User: The target is an antibiotic biosynthesis monooxygenase from Alphaproteobacteria.

Target sequence: MSGFVIIVDFRLKEGALAAFRPMIDANATASVRDEPGCRRFDVVEPEEEPGRILIYEIYDDAAAFEYHCRTPHFLNFDAQSAPLLNEKKIIRAALVCEGSS

Starting minibinder: MTLEEAKKIFKKNAKKLKKEGSLSVKEKEGDYQIIAFADKISDNEYELILTFIGDDDSIKAKSEKFIID

Backbone model:
């Protein structure tokens, strides 16, 4: 019922956005498409911060996130995007309330 | 690596690219890295992004759409 949340804060090197966005977008698409335990994977661009990308991910549980970390699409993204980053911060959290429609 | 060379690599690996939806290849060339990334846009159409990363952290990219039948 509750979910396992991952929030990622990427700070990109100057000029890296055009290369990074397709990579993370493809990883987001593959995660939702191919992983039964991935409920949501949103790629977010903060306004007026072109070198910053935020990710909001929801998994069934921590084991589903561990599975995500072993997928070919994640491993490829992680390895290929690394030289584009100045910083990557990861927050692991419980989904405690989802606003209803 | 050139855009044409990268397209040849992705055409040779078309089965994996079609199955996975995207594919990347990394190559080191002298003092810089090159990342070739292909992403599926539609049934036959892909976007290729070729990224050059210098050892001074300079980054440049080229992109092109191409067809894999």

Reply: Every structure and outcome here comes from computational prediction, with nothing measured in an assay.

User: The first candidate is I49A. Binder Ile49, in the third strand, rests against target Pro22. How does it fare?

Reply: It ranks lower than the starting design, which remains the reference. No reliable binding pose emerges. Alanine is probably too short to cover the proline ring as isoleucine does.

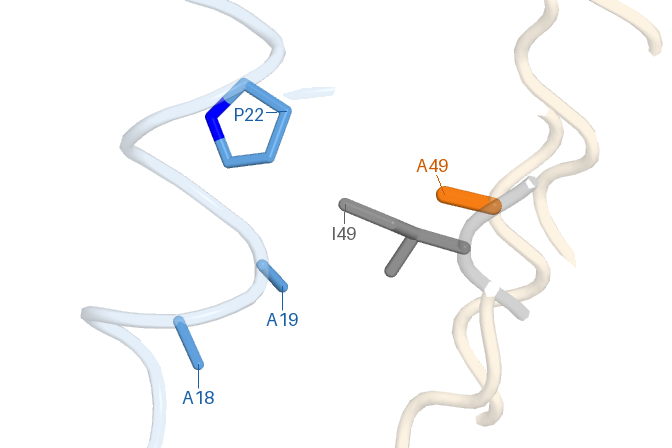
I49A near target Ala18, Ala19 and Pro22, with the old side chain gray, the new one orange and target residues blue. Only one of the repeated predictions is pictured each time, with dashes for its possible hydrogen bonds; the description keeps to bonds found in a majority of the models.

User: What about F37M? Binder Phe37, in the second strand, lies against target Pro22 and Met23.

Reply: This replacement is predicted to improve binding and becomes the reference. The binder shifts, and its Met37 meets target Met23, Asn76, Phe77 and Gln80. Binder Glu20 reaches target Pro72, and binder Ser22 touches target His73 and hydrogen-bonds to Asn76. Meanwhile, binder Lys26 loses its grip on target Ala79 and Gln80, and binder Ile35 leaves target Met23. Flexible methionine may settle between the target's helices more easily than a rigid ring.

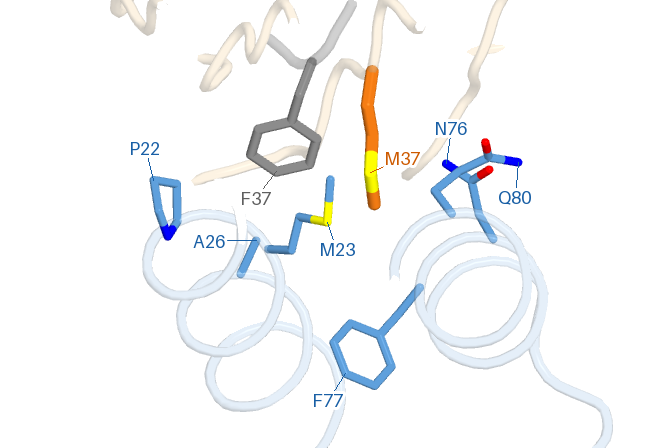
F37M with target Pro22, Met23, Ala26, Asn76, Phe77 and Gln80.

User: Next come A36L and K40D together, in the second strand. Binder Ala36 has no consistent target contact, while Lys40 leans on target Arg33 and shares a backbone hydrogen bond with it.

Reply: The pair comes out far ahead in the prediction, and both are carried forward. Binder Asp40 forms a salt bridge with target Arg33, Leu36 has no lasting contact, and binder Leu23 loses a backbone hydrogen bond to target Asn76. Trading like charges for opposite ones is a plausible explanation, but leucine could also help by stabilizing the strand, and their contributions cannot be separated.

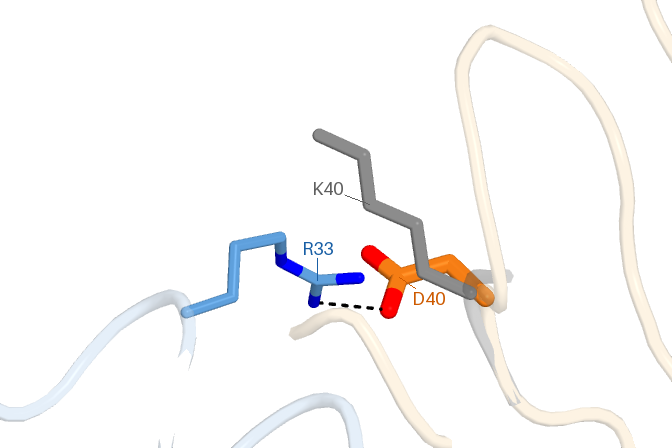
K40D beside target Arg33.

User: And D39N? Binder Asp39, on the same strand, touches target Ala26.

Reply: It is computed to be favorable, so Asn39 joins the reference. It still touches target Ala26, and the contacts alone don't explain the gain. A neutral amide may be cheaper to shield from water than a charged carboxylate.

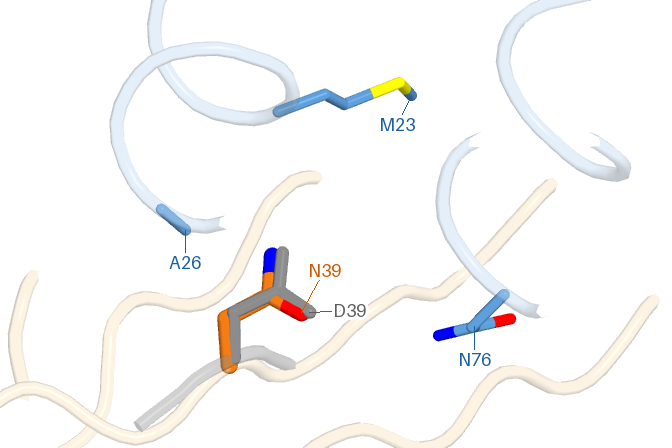
D39N with target Met23, Ala26 and Asn76.

User: Binder Ala61, in the fourth strand, sits against target Ala18 and Ala19. What does A61R do?

Reply: It underperforms badly in silico, with no dependable pose. Contact between alanines suggests a close approach, which would leave little room for a long, charged arginine.

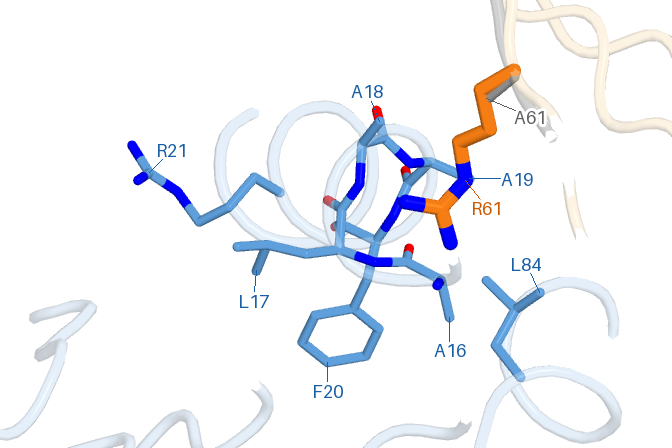
A61R laid onto the earlier design's pose, with target Ala16, Leu17, Ala18, Ala19, Phe20, Arg21 and Leu84.

User: How about M37Y? In the reference, binder Met37 contacts target Met23, Asn76 and Gln80.

Reply: This candidate ranks far lower. Tyr37 keeps those partners, adds target Phe77 and hydrogen-bonds to its backbone. Binder Ser22 also touches target His73, but binder Ile49 loses target Ala19. The added contacts do not translate into a better prediction. As with the original phenylalanine, a stiff ring may keep the surrounding sheet from seating well.

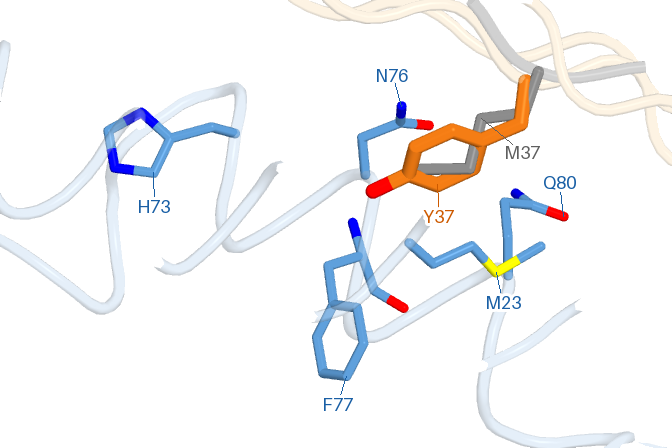
M37Y with target Met23, His73, Asn76, Phe77 and Gln80.

User: Then A61L, again at the binder alanine facing target Ala18 and Ala19?

Reply: Leucine is computed to be strongly unfavorable, and the complex has no convincing pose. Since a nonpolar side chain fares poorly just as arginine does, size is the likelier problem than charge. Ala61 stays.

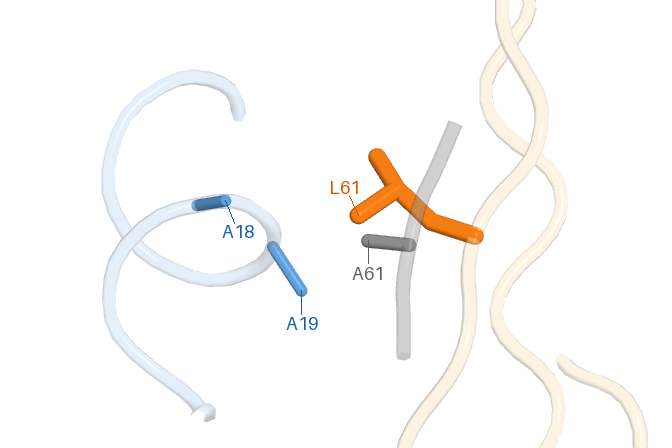
A61L facing target Ala18 and Ala19.

User: Binder Ile59, in the fourth strand, contacts target Leu84 and the loop residues Lys13, Gly15 and Ala16. What happens with I59V?

Reply: The candidate comes out behind in the prediction. Val59 retains target Gly15, Ala16 and Leu84 but no longer reaches Lys13, which forms a salt bridge with binder Asp57. Binder Ile49 also loses target Ala19. Isoleucine's extra carbon seems to fill this spot better, and the salt bridge apparently doesn't compensate.

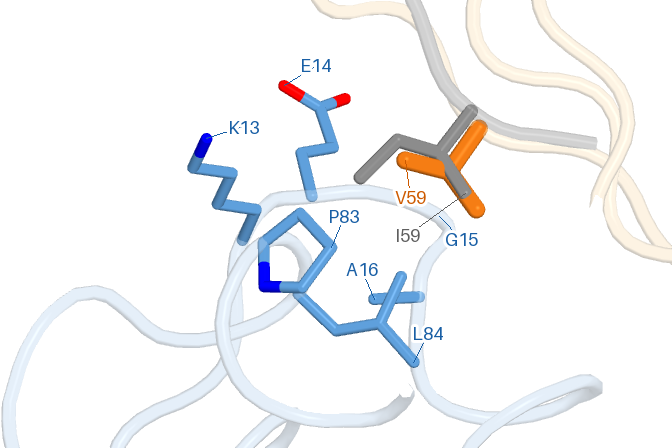
I59V with target Lys13, Glu14, Gly15, Ala16, Pro83 and Leu84.

User: Consider S24Y with K26I, in the first strand. Binder Ser24 hydrogen-bonds to target Asn76 and touches Gln80, while binder Lys26 only grazes that glutamine.

Reply: Together they are predicted to impair binding severely, and no trustworthy pose is found. Tyrosine may be too bulky for the serine's place against the helix, though the isoleucine could share the blame.

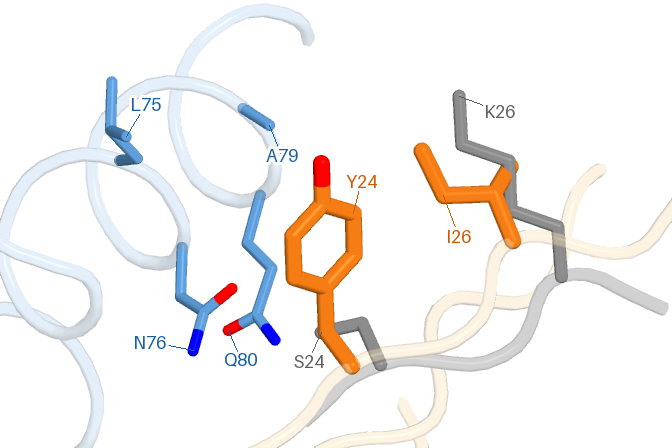
S24Y and K26I with target Leu75, Asn76, Ala79 and Gln80.

User: What about S24H alone, at that same serine beside target Asn76 and Gln80?

Reply: It ranks far below the reference. His24 hydrogen-bonds to both residues and still lies against Gln80, and binder Ser22 gains target His73. Farther along the interface, however, binder Ile49 loses target Ala19 and binder Ala61 loses target Ala18. A larger side chain here may tilt the sheet away from those alanines, which would fit the tyrosine result too.

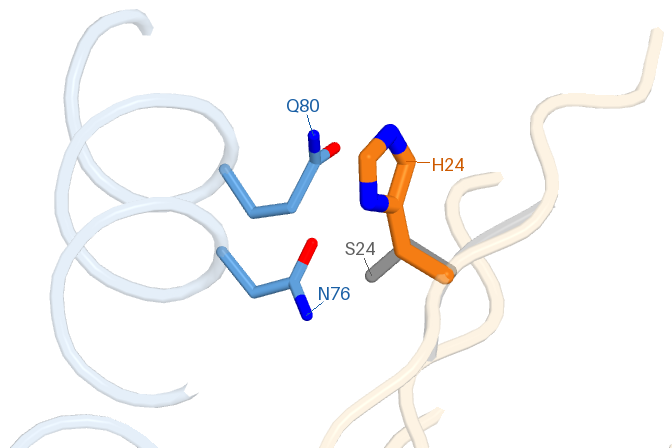
S24H with target Asn76 and Gln80.

User: Another candidate combines E20Y and N39L. Binder Glu20, in the helix, touches target Pro72, and binder Asn39 touches target Ala26.

Reply: The combination falls far behind in the prediction and yields no reliable pose. Both replacements put more hydrophobic groups where polar ones were, and either might disturb the fit. Which matters more is unresolved.

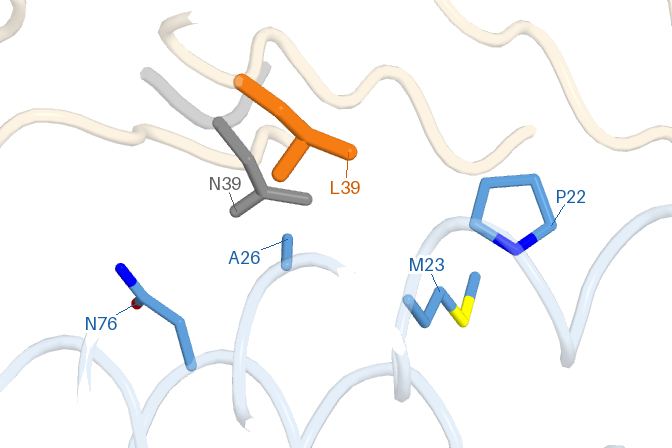
N39L with target Pro22, Met23, Ala26 and Asn76.

User: And I35R with E47D? Binder Ile35, in the second strand, rests on target Gln80, while Glu47, in the third, just brushes target Pro22.

Reply: These are computed to be very unfavorable, again without a credible pose. Arginine brings charge to a packing position and removes a branched residue well suited to a strand. Aspartate is also a poorer strand former than glutamate, so either replacement could contribute.

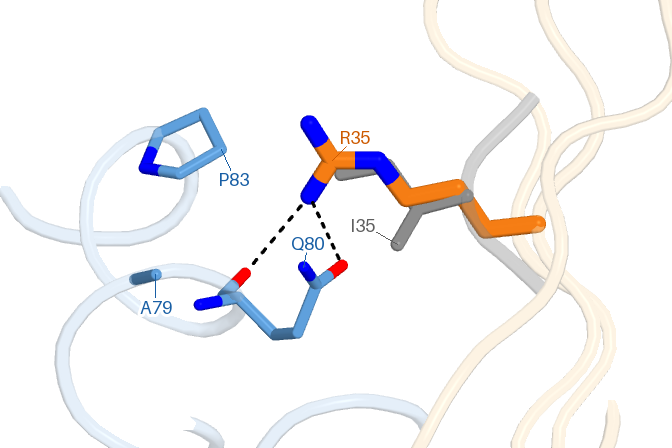
I35R with target Ala79, Gln80 and Pro83.

User: How does I59Y fare, replacing the binder isoleucine that meets target Lys13, Gly15, Ala16 and Leu84?

Reply: It underperforms by a wide margin in silico. The binder docks differently, placing Tyr59 against target Met23, Phe77 and Gln80. The ring probably doesn't fit beside the loop. With valine also ranking lower, this site appears to prefer something of isoleucine's size.

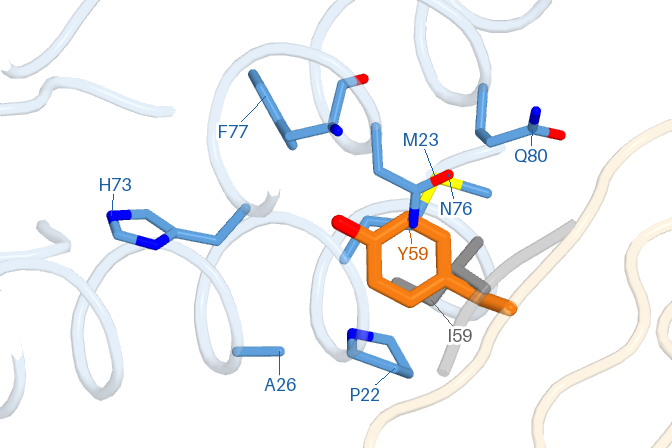
I59Y with the old binder laid onto the new pose, showing target Pro22, Met23, Ala26, His73, Asn76, Phe77 and Gln80.

User: Binder Ile41, in the second strand, makes only glancing contact with target Arg33. What does I41L do?

Reply: It ranks much lower, and the prediction settles on no clear pose. So faint a contact doesn't explain that. Isoleucine's branching next to the backbone may help hold the strand in shape beside binder Asp40.

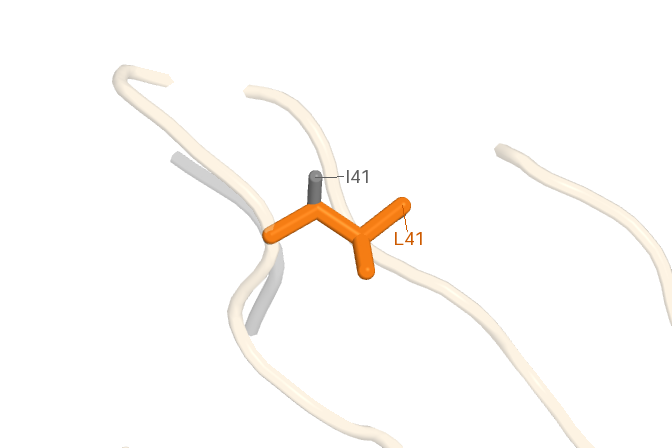
I41L, with no target residue close enough to be drawn.

User: What of E20V with E47A? Binder Glu20 lies against target Pro72, and binder Glu47 skims target Pro22.

Reply: The pair is predicted to impair binding substantially. Val20 still touches target Pro72, while Ala47 has no persistent contact. These small changes leave the drop unexplained. Losing negative charge could matter, as could valine's poor fit in a helix.

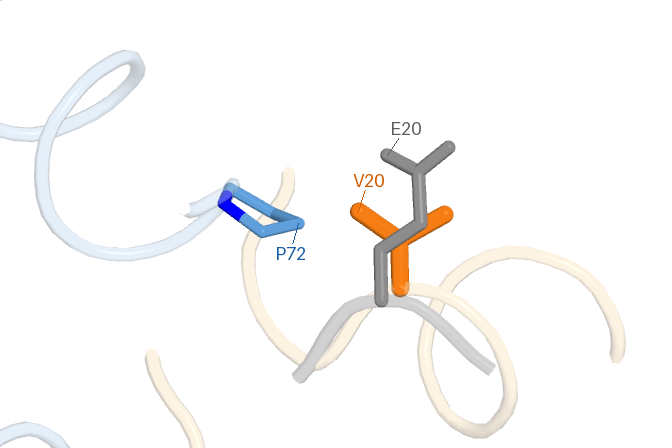
E20V beside target Pro72.

User: And M37L with I49Y? Binder Met37 contacts target Met23, Asn76 and Gln80, and binder Ile49 covers target Ala19, Pro22 and Met23.

Reply: This candidate comes out far behind in the prediction. The pose shifts, leaving Leu37 on target Pro22 and Met23, and Tyr49 on Pro22 alone. Binder Glu20 regains a backbone hydrogen bond to target Arg33, and binder Ile35 returns to target Met23. Binder Asn39 leaves target Ala26 to hydrogen-bond with the Pro22 backbone, and binder Ser22 loses target Asn76. This partly resembles the starting arrangement, suggesting that methionine's reach supports the reference pose, although the tyrosine could also force the shift.

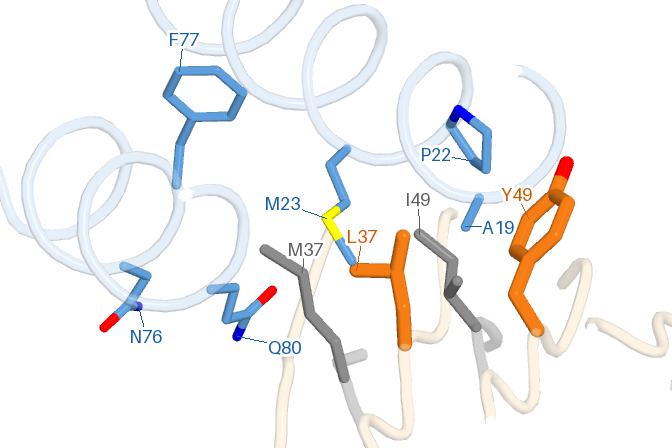
M37L and I49Y with target Ala19, Pro22, Met23, Asn76, Phe77 and Gln80.

User: Which design is best overall?

Reply: The one carrying A36L, F37M, D39N and K40D. It ranks far higher than the start, and its interface is predicted with confidence.

Final sequence: MTLEEAKKIFKKNAKKLKKEGSLSVKEKEGDYQIILMANDISDNEYELILTFIGDDDSIKAKSEKFIID

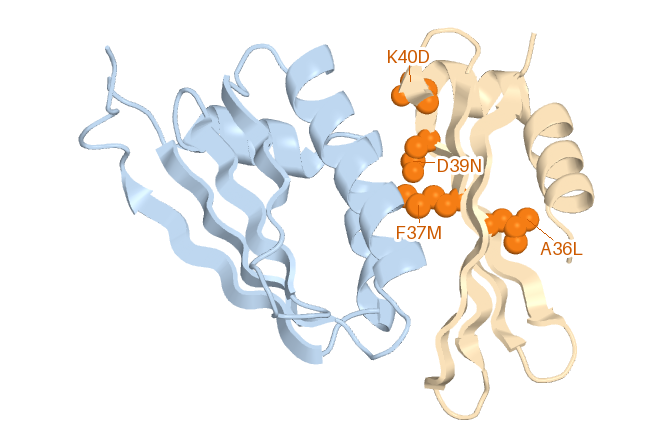
The whole final complex, with the target pale blue, the binder pale orange and side chains that differ from the start as orange spheres.

User: What does this target want from a binder?

Reply: The predictions favor a sheet that lies closely against the target's helices, with nonpolar side chains of the right size. Central are a flexible binder Met37 reaching target Met23, Asn76 and Gln80, and binder Ile49 covering target Ala19, Pro22 and Met23. Binder Ile59 suits the target's Lys13 loop and Leu84, and a small binder Ala61 suits target Ala18 and Ala19. Binder Ile35, Thr51 and Ile53 add packing against target Gln80, Ala19 and Pro83, respectively.

Around these, the favored design has small hydrogen-bonding serines at binder positions 22 and 24 for target Asn76, and a neutral Asn39 beside target Ala26. Its acidic Asp40 pairs with target Arg33, though that gain is seen only together with binder Leu36. It also keeps binder Ile41, and binder Glu20 against target Pro72.

The predictions disfavor aromatic rings at binder positions 24, 37 and 59, bulk at 61, and shorter side chains at 49 and 59. An added hydrogen bond appears to be a poor trade when packing elsewhere is lost.